Designing a nanobody against a transglycosylase SLT domain protein

Our target is a transglycosylase SLT domain-containing protein from Gammaproteobacteria, possibly just one domain of it. The site is mostly helical, with a few loop residues, and mixes hydrophobic and charged side chains.

The target sequence: MKKLLLTIALISTNASAFCFEEAGRVFDVNPKLLKAIAFTESSMNPSAFNDKNRNGTADYGLMQINSTWFERLEAKGISRDVVINDPCTNVFVGAWILAQNFETSGETWLSVGAYNAGYSNRTEKARQKYIGIVQTNLARLNE

The starting nanobody: EVQLVESGGGVVQPGGSLRLSCVASRIFFLTPMMAWYRQTPGNQRDWLATITIVGITTYADSVKGRFTVSRDNAKNTVYLQMNSLRPEDTALYYCRDGLKDYWGQGTLVTVSS

The predicted pose of the binder on its target:
Amino acid sequence: MKKLLLTIALISTNASAFCFEEAGRVFDVNPKLLKAIAFTESSMNPSAFNDKNRNGTADYGLMQINSTWFERLEAKGISRDVVINDPCTNVFVGAWILAQNFETSGETWLSVGAYNAGYSNRTEKARQKYIGIVQTNLARLNE
Amino acid sequence: EVQLVESGGGVVQPGGSLRLSCVASRIFFLTPMMAWYRQTPGNQRDWLATITIVGITTYADSVKGRFTVSRDNAKNTVYLQMNSLRPEDTALYYCRDGLKDYWGQGTLVTVSS
């Protein structure tokens, strides 16, 4: 019983240590939506890595931060190594990107879909598929 | 409406030390990525160090080993400990919340004999 409770607490602590609640508060984004995006992007794996993008970019961590952001982040004093290796920073940066989408196109599912697929007419099918997966993951978190 | 306020600047001899503080004006305001910069007349602000909300630090090569950034989240305060100061460290020192783009007003550090 106590050993099982410690294991459950450690799992909960690790999920809380990713800073979803804090990032949601700072950027006025629902923290459950951030978690749903992390499930969609990385299956909640803080070490997730994708180097298969056609344009030669890579995606890193819980929120799958694309390497095209690194120059702007470094100009803000946020090194790529921290974005890649610190799950809390990765989540904060993901929330910051999503908040920019909300500024561009409102608090809409278009803005959420644009996190992955952008706003191009060419990516409409990919955007709608992504939205559906995020909605499914969000529904599971609300149970 | 959030203000970042730097303090601890002053005049110090070469080889001396100073500790700067940066305090957010509103209690419970989160400052997730806090950075220190400095600016000399006629130049852009140079990044020095960053500390995350969980205490992970990064440093510019020019200050590694001499400067240490730390934070106290309960006080919503970030510190810059500056050791082995040189005349070239004379500047206006700023703190910044990098993701929210809030800047402090700056605190002047003068290193002279």
């Amino acid at each position: 019983m106590k050993k099982l409770l410690l294991t459950i607490a450690l799992i909960s602590t690790n999920a809380s240590a990713f800073c979803f609640e804090e990032a949601g508060r700072v950027f006025d984004v629902n923290p459950k939506l951030l978690k749903a995006i992390a499930f969609t992007e990385s299956s909640m794996n803080p070490s997730a890595f994708n180097d298969k993008n056609r344009n030669g970019t890579a995606d890193y961590g819980l929120m799958q931060i694309n390497s095209t952001w690194f120059e702007r982040l470094e100009a803000k004093g946020i090194s790529r190594d921290v974005v890649i290796n610190d799950p809390c920073t990765n989540v904060f940066v993901g929330a910051w990107i999503l908040a920019q989408n909300f500024e561009t196109s409102g608090e809409t599912w278009l803005s959420v879909g644009a996190y992955n697929a952008g706003y191009s007419n060419r990516t409409e099918k990919a955007r709608q598929k992504y939205i559906g997966i995020v909605q499914t993951n969000l529904a599971r978190l609300n149970e | 409406e959030v203000q970042l306020v730097e303090s601890g600047g002053g005049v110090v001899q070469p080889g001396g030390s100073l500790r700067l503080s940066c305090v957010a004006s509103r209690i419970f305001f989160l400052t997730p990525m806090m950075a220190w910069y400095r600016q000399t007349p006629g130049n852009q602000r140079d990044w020095l160090a960053t500390i995350t909300i969980v205490g992970i630090t990064t440093y510019a090569d020019s200050v590694k080993g001499r400067f240490t950034v730390s934070r106290d989240n309960a006080k919503n305060t970030v510190y810059l400990q500056m050791n082995s100061l040189r005349p070239e460290d004379t500047a206006l020192y700023y703190c910044r919340d990098g993701l929210k783009d809030y800047w402090g007003q700056g605190t002047l550090v003068t290193v002279s004999s």

Numbering runs sequentially along each chain, without an antibody scheme. Structures and binding changes alike are computed, not measured, and come from a structure prediction model's assessment of each variant's interface. Every round edits the nanobody's baseline, the best design so far, and is compared with it.

Round 1. Leu30Tyr + Pro32Phe + Lys100Trp is predicted to bind far worse. All three original residues touch the target's Val26, and Lys100 also hydrogen-bonds to its backbone. With three aromatics there, the model finds no convincing arrangement, perhaps because they crowd one small patch.

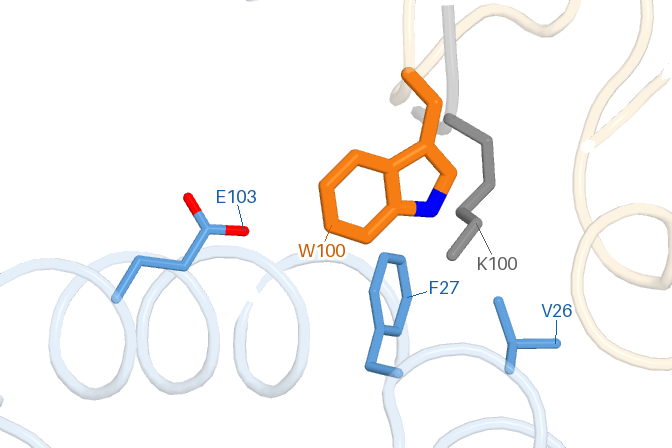
Lys100Trp near Val26, Phe27 and Glu103, with the old side chain gray, the new one orange and target residues blue. Throughout, dashed lines are the polar contacts of just the one model drawn; the text follows the consensus of the predictions, so the two can differ.

Round 2. Gly98Ser is superior by the score and becomes the baseline. In CDR3, the glycine only grazes the target's Lys76. Serine packs against Lys76 and Ile78 and hydrogen-bonds with Lys76, including its backbone. A small polar side chain seems to secure the loop here.

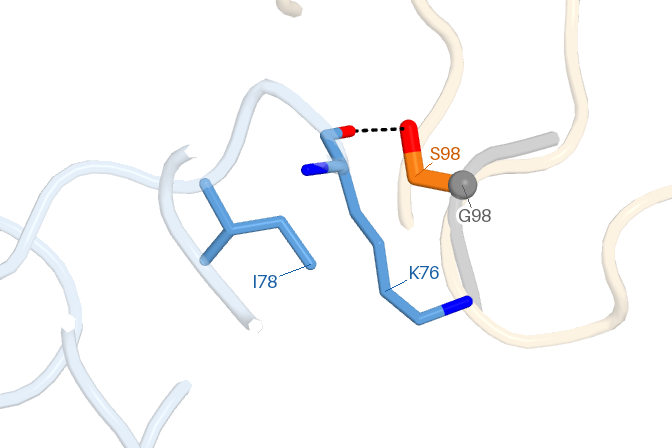
Gly98Ser beside the target's Lys76 and Ile78.

Round 3. Leu30His + Thr52Val + Leu99Ile is much less likely to bind, by the model. The nanobody docks differently. Position 30 moves from the target's Glu22 and Val26 to Val82 and Asp86, while Val52 lands on Val26 and Phe92. Position 99 abandons the hydrophobic cluster of Phe27, Ile78, Phe92 and Trp96 for Cys19, Glu22 and Cys88. We cannot pin the move on any one edit.

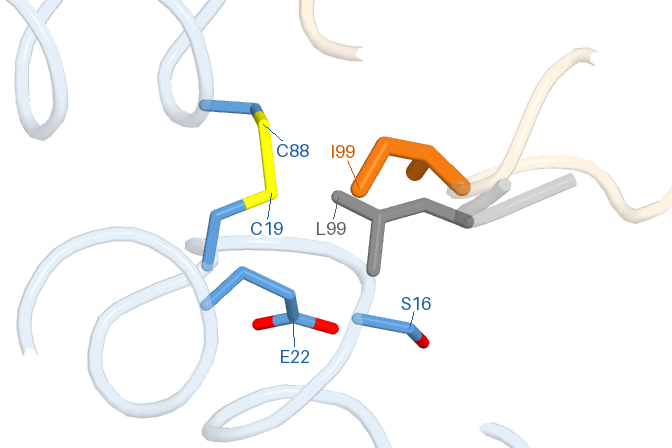
Leu99Ile with the target's Ser16, Cys19, Glu22 and Cys88, the old binder overlaid on the new pose.

Round 4. Pro32Leu, alone in CDR1, is predicted to be strongly deleterious. Leucine touches the target's Val26 and Phe92 just as proline does, though the binder's Lys100 stops packing on Val26. That hardly explains so large a drop. Proline's rigid ring may be holding the loop in shape.

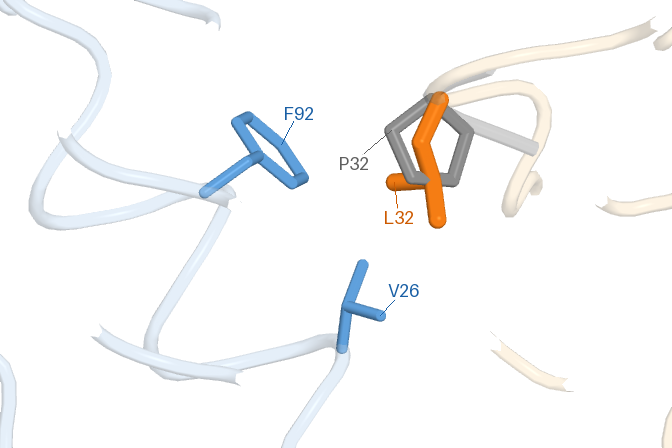
Pro32Leu beside the target's Val26 and Phe92.

Round 5. Thr52Ser + Ile53Tyr is predicted to bind better, and we keep both CDR2 edits. Position 52 only brushes the target, before and after. Tyr53 retains isoleucine's contact with the target's Phe92 and also reaches Glu22 and Cys88. The broader ring is the likelier source of the gain, although the edits are not separated.

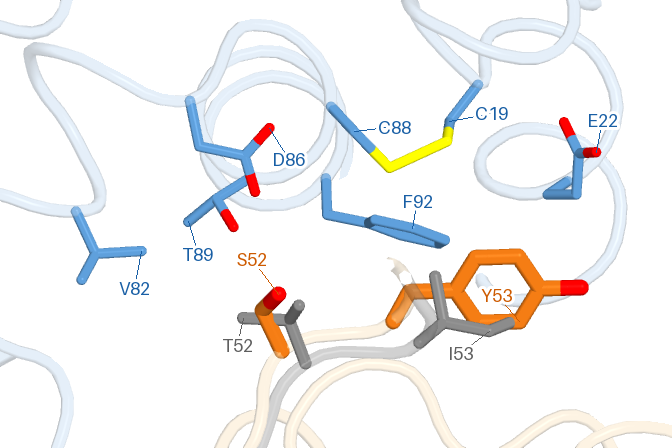
Ile53Tyr and Thr52Ser near the target's Glu22, Asp86, Cys88 and Phe92.

Round 6. With Met33Lys + Ile56Phe + Ser98Tyr, the design is far inferior by the score. No reliable complex emerges. In the baseline, Met33 rests on the target's Ile78 and Thr89, Ile56 on Val82 and Asp86, and Ser98 against Lys76. A charge beside Ile78, or either bulky ring, could be responsible.

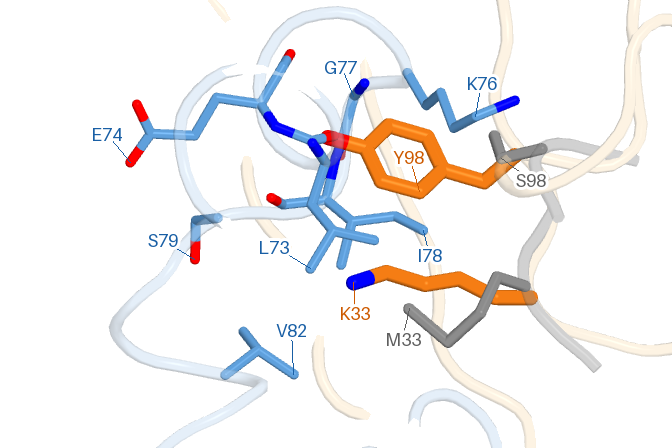
Met33Lys and Ser98Tyr near the target's Lys76, Gly77 and Ile78, the variant overlaid on the earlier pose.

Round 7. Leu30Val + Met33Leu + Val54Thr is more likely to bind, by the model, and all three carry forward. Val30 keeps the target's Val26 and trades Glu22 and Arg25 for the hydrophobic Phe92. Leu33 preserves the packing on Ile78 and Thr89. Thr54, shaped like valine but bearing a hydroxyl, stays on Cys88 and adds a hydrogen bond to Asp86. Any of these may contribute.

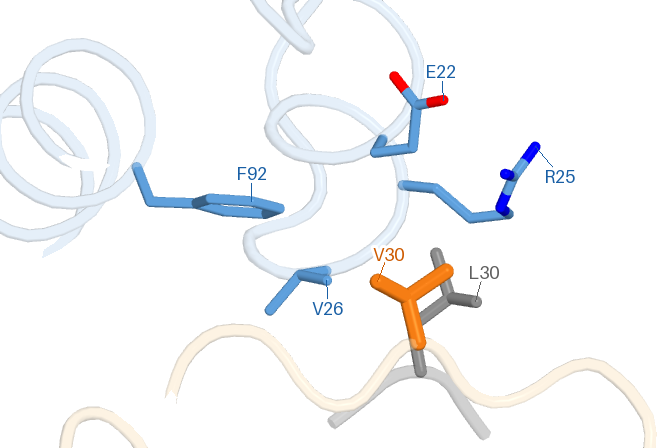
Leu30Val among the target's Glu22, Arg25, Val26 and Phe92.

Round 8. Ser52Asn + Leu99Ile is predicted to bind much worse. Ser52 by now hydrogen-bonds to the target's Asp86. Asparagine keeps that bond and adds one to Thr89, but the binder's Thr54 loses its own bond to Asp86. Ile99 gives up Phe92, and its backbone hydrogen bond switches from Trp96 to Lys76. Round 3 shares this edit, suggesting, without isolating it, that the cluster prefers leucine's branching.

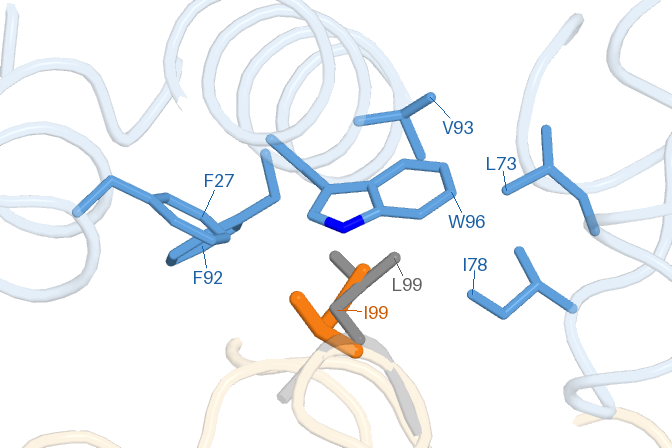
Leu99Ile amid the target's Phe27, Ile78, Phe92 and Trp96.

Round 9. For Phe28Tyr + Arg96Trp + Ser98Asp, the predicted effect is severely deleterious. The model cannot place this variant with confidence. In the baseline, Phe28 grazes the target's Arg25, while Arg96 and Ser98 both lean on Lys76. Aspartate might seem a natural partner for lysine, but it could sit poorly against Ile78 and nearby backbone carbonyls. The other edits remain suspects too.

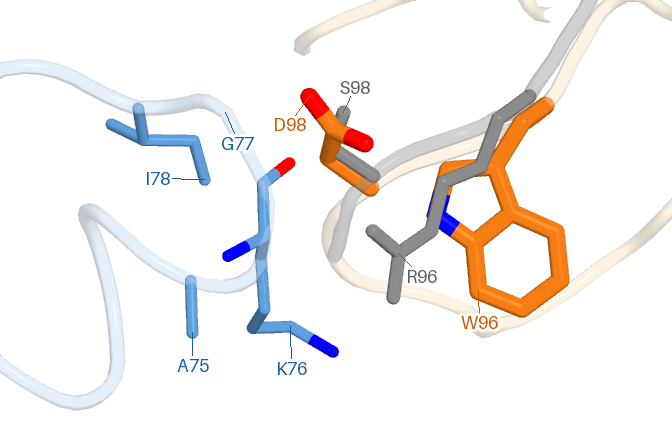
Ser98Asp and Arg96Trp near the target's Ala75, Lys76, Gly77 and Ile78.

Round 10. Thr50His + Ile56Asn + Leu99Tyr is far less likely to bind, by the model. Again the docking is uncertain. The edits remove a threonine hydrogen-bonded to the backbone of the target's Gly77, an isoleucine resting on Asp86, and the leucine in the hydrophobic cluster. Rings at 50 and 99 may simply not fit.

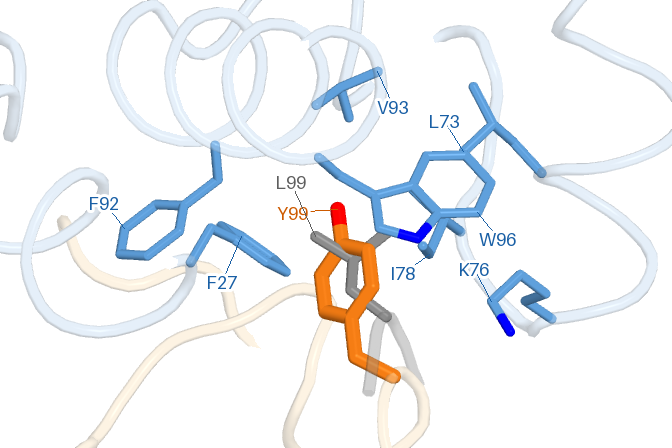
Leu99Tyr with the target's Phe27, Ile78, Phe92 and Trp96.

Round 11. Val30Tyr + Thr54Ser + Asp101Gly is inferior by the score. Tyr30 gains the target's Glu22 and Arg25, hydrogen-bonding to the latter, but leaves Phe92. Ser54 keeps threonine's contacts. Gly101 forfeits the salt bridge to Lys76, and the binder's Arg96 stops packing there. Those losses plausibly outweigh the new hydrogen bond.

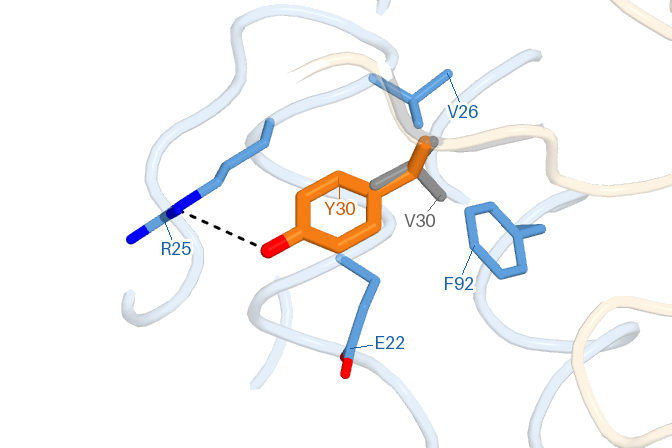
Val30Tyr among the target's Glu22, Arg25, Val26 and Phe92.

Round 12. Leu33Val + Tyr53Asp is predicted to bind far worse. With no trustworthy structure, we reason from the baseline. Valine may be too short to reach the target's Ile78 and Thr89. Aspartate removes a ring spanning Cys19, Glu22, Cys88 and Phe92, and would put negative charge near Glu22.

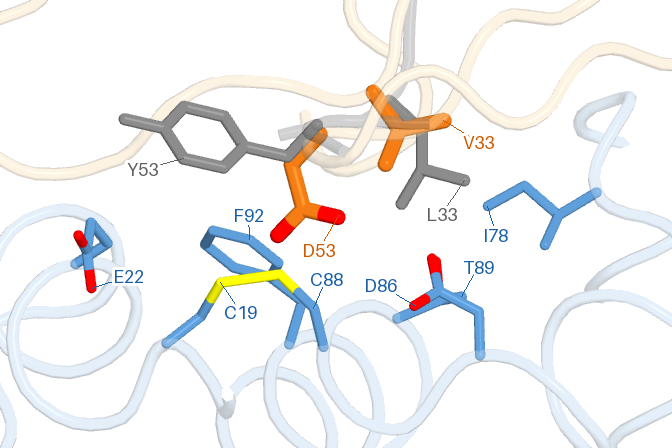
Tyr53Asp and Leu33Val near the target's Glu22, Ile78, Thr89 and Phe92, the variant overlaid on the earlier pose.

Round 13. Phe28Leu + Thr50Lys is predicted to be highly deleterious. Position 28 still just brushes the target's Arg25. Lys50 keeps the hydrogen bond to Gly77's backbone, but neither it nor the framework residue Trp47 packs there any longer. The binder's Ser98 also loses its packing on Lys76, although Arg96 and Leu99 gain hydrogen bonds to that residue. The long lysine seems to disturb a close fit.

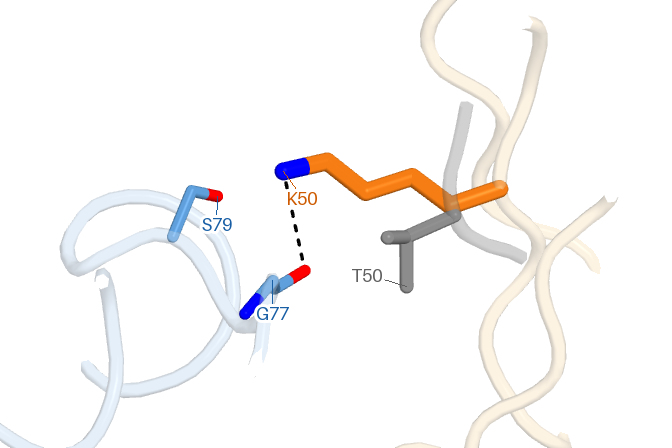
Thr50Lys beside the target's Gly77 and Ser79.

Round 14. Phe28Leu + Arg96Tyr is predicted to be neutral, so the baseline stands. Leu28 remains marginal. Tyr96 packs on the target's Lys76 as arginine does, and removing the like-charge pairing brings no evident gain. Since Phe28Leu is tolerated here, Thr50Lys is the likelier cause of the previous round's drop.

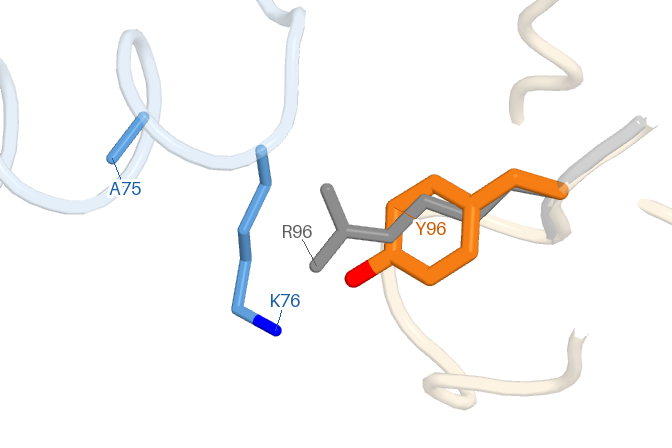
Arg96Tyr beside the target's Ala75 and Lys76.

Round 15. Phe28Ser + Phe29Gly is predicted to bind better, and we adopt both. Ser28 packs against the target's Arg25, which phenylalanine only skims. Position 29 has no lasting contact either way. The contacts explain little, but shedding two rings may let CDR1 settle closer.

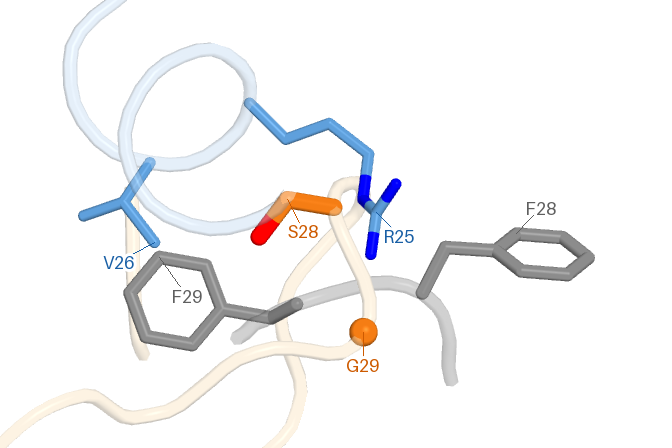
Phe28Ser and Phe29Gly near the target's Arg25 and Val26, the old binder overlaid on the new pose.

That gives us the best design overall, carrying Phe28Ser + Phe29Gly + Leu30Val + Met33Leu + Thr52Ser + Ile53Tyr + Val54Thr + Gly98Ser. It is predicted to bind far better than the start, with a confidently modelled interface.

The final sequence: EVQLVESGGGVVQPGGSLRLSCVASRISGVTPLMAWYRQTPGNQRDWLATISYTGITTYADSVKGRFTVSRDNAKNTVYLQMNSLRPEDTALYYCRDSLKDYWGQGTLVTVSS

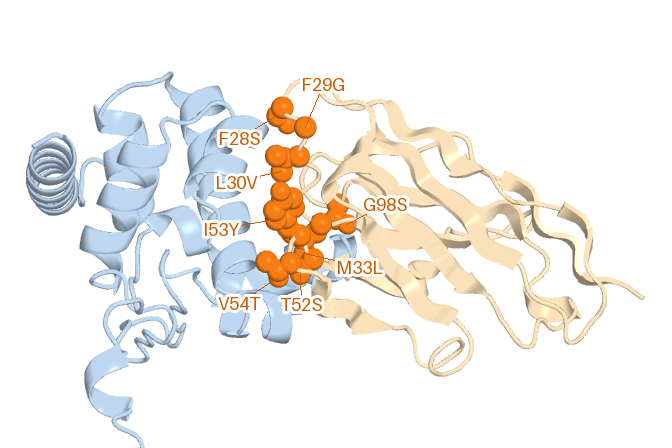
The final complex, target pale blue and binder pale orange, with side chains that differ from the start as orange spheres.

So what does this target want? The predictions favor well-fitted hydrophobic side chains around its Phe92. On the binder, that means Leu99 in the cluster with Phe27, Ile78 and Trp96, Val30 and Pro32 on Val26, Leu33 on Ile78 and Thr89, and a broad ring at 53 reaching toward Cys88.

Around that core, they favor small hydroxyl-bearing residues: Thr50 for the target's Gly77 backbone, Ser52 and Thr54 for Asp86, and Ser98 for Lys76. Small residues suit 28 and 29 together, and position 96 appears to accept arginine or tyrosine.

They argue against replacing Pro32 with leucine or Leu99 with isoleucine or tyrosine, against bulk at 50 or 98, and against charge at 33 or 53. Only the proline warning rests on a lone edit, so the others are less certain.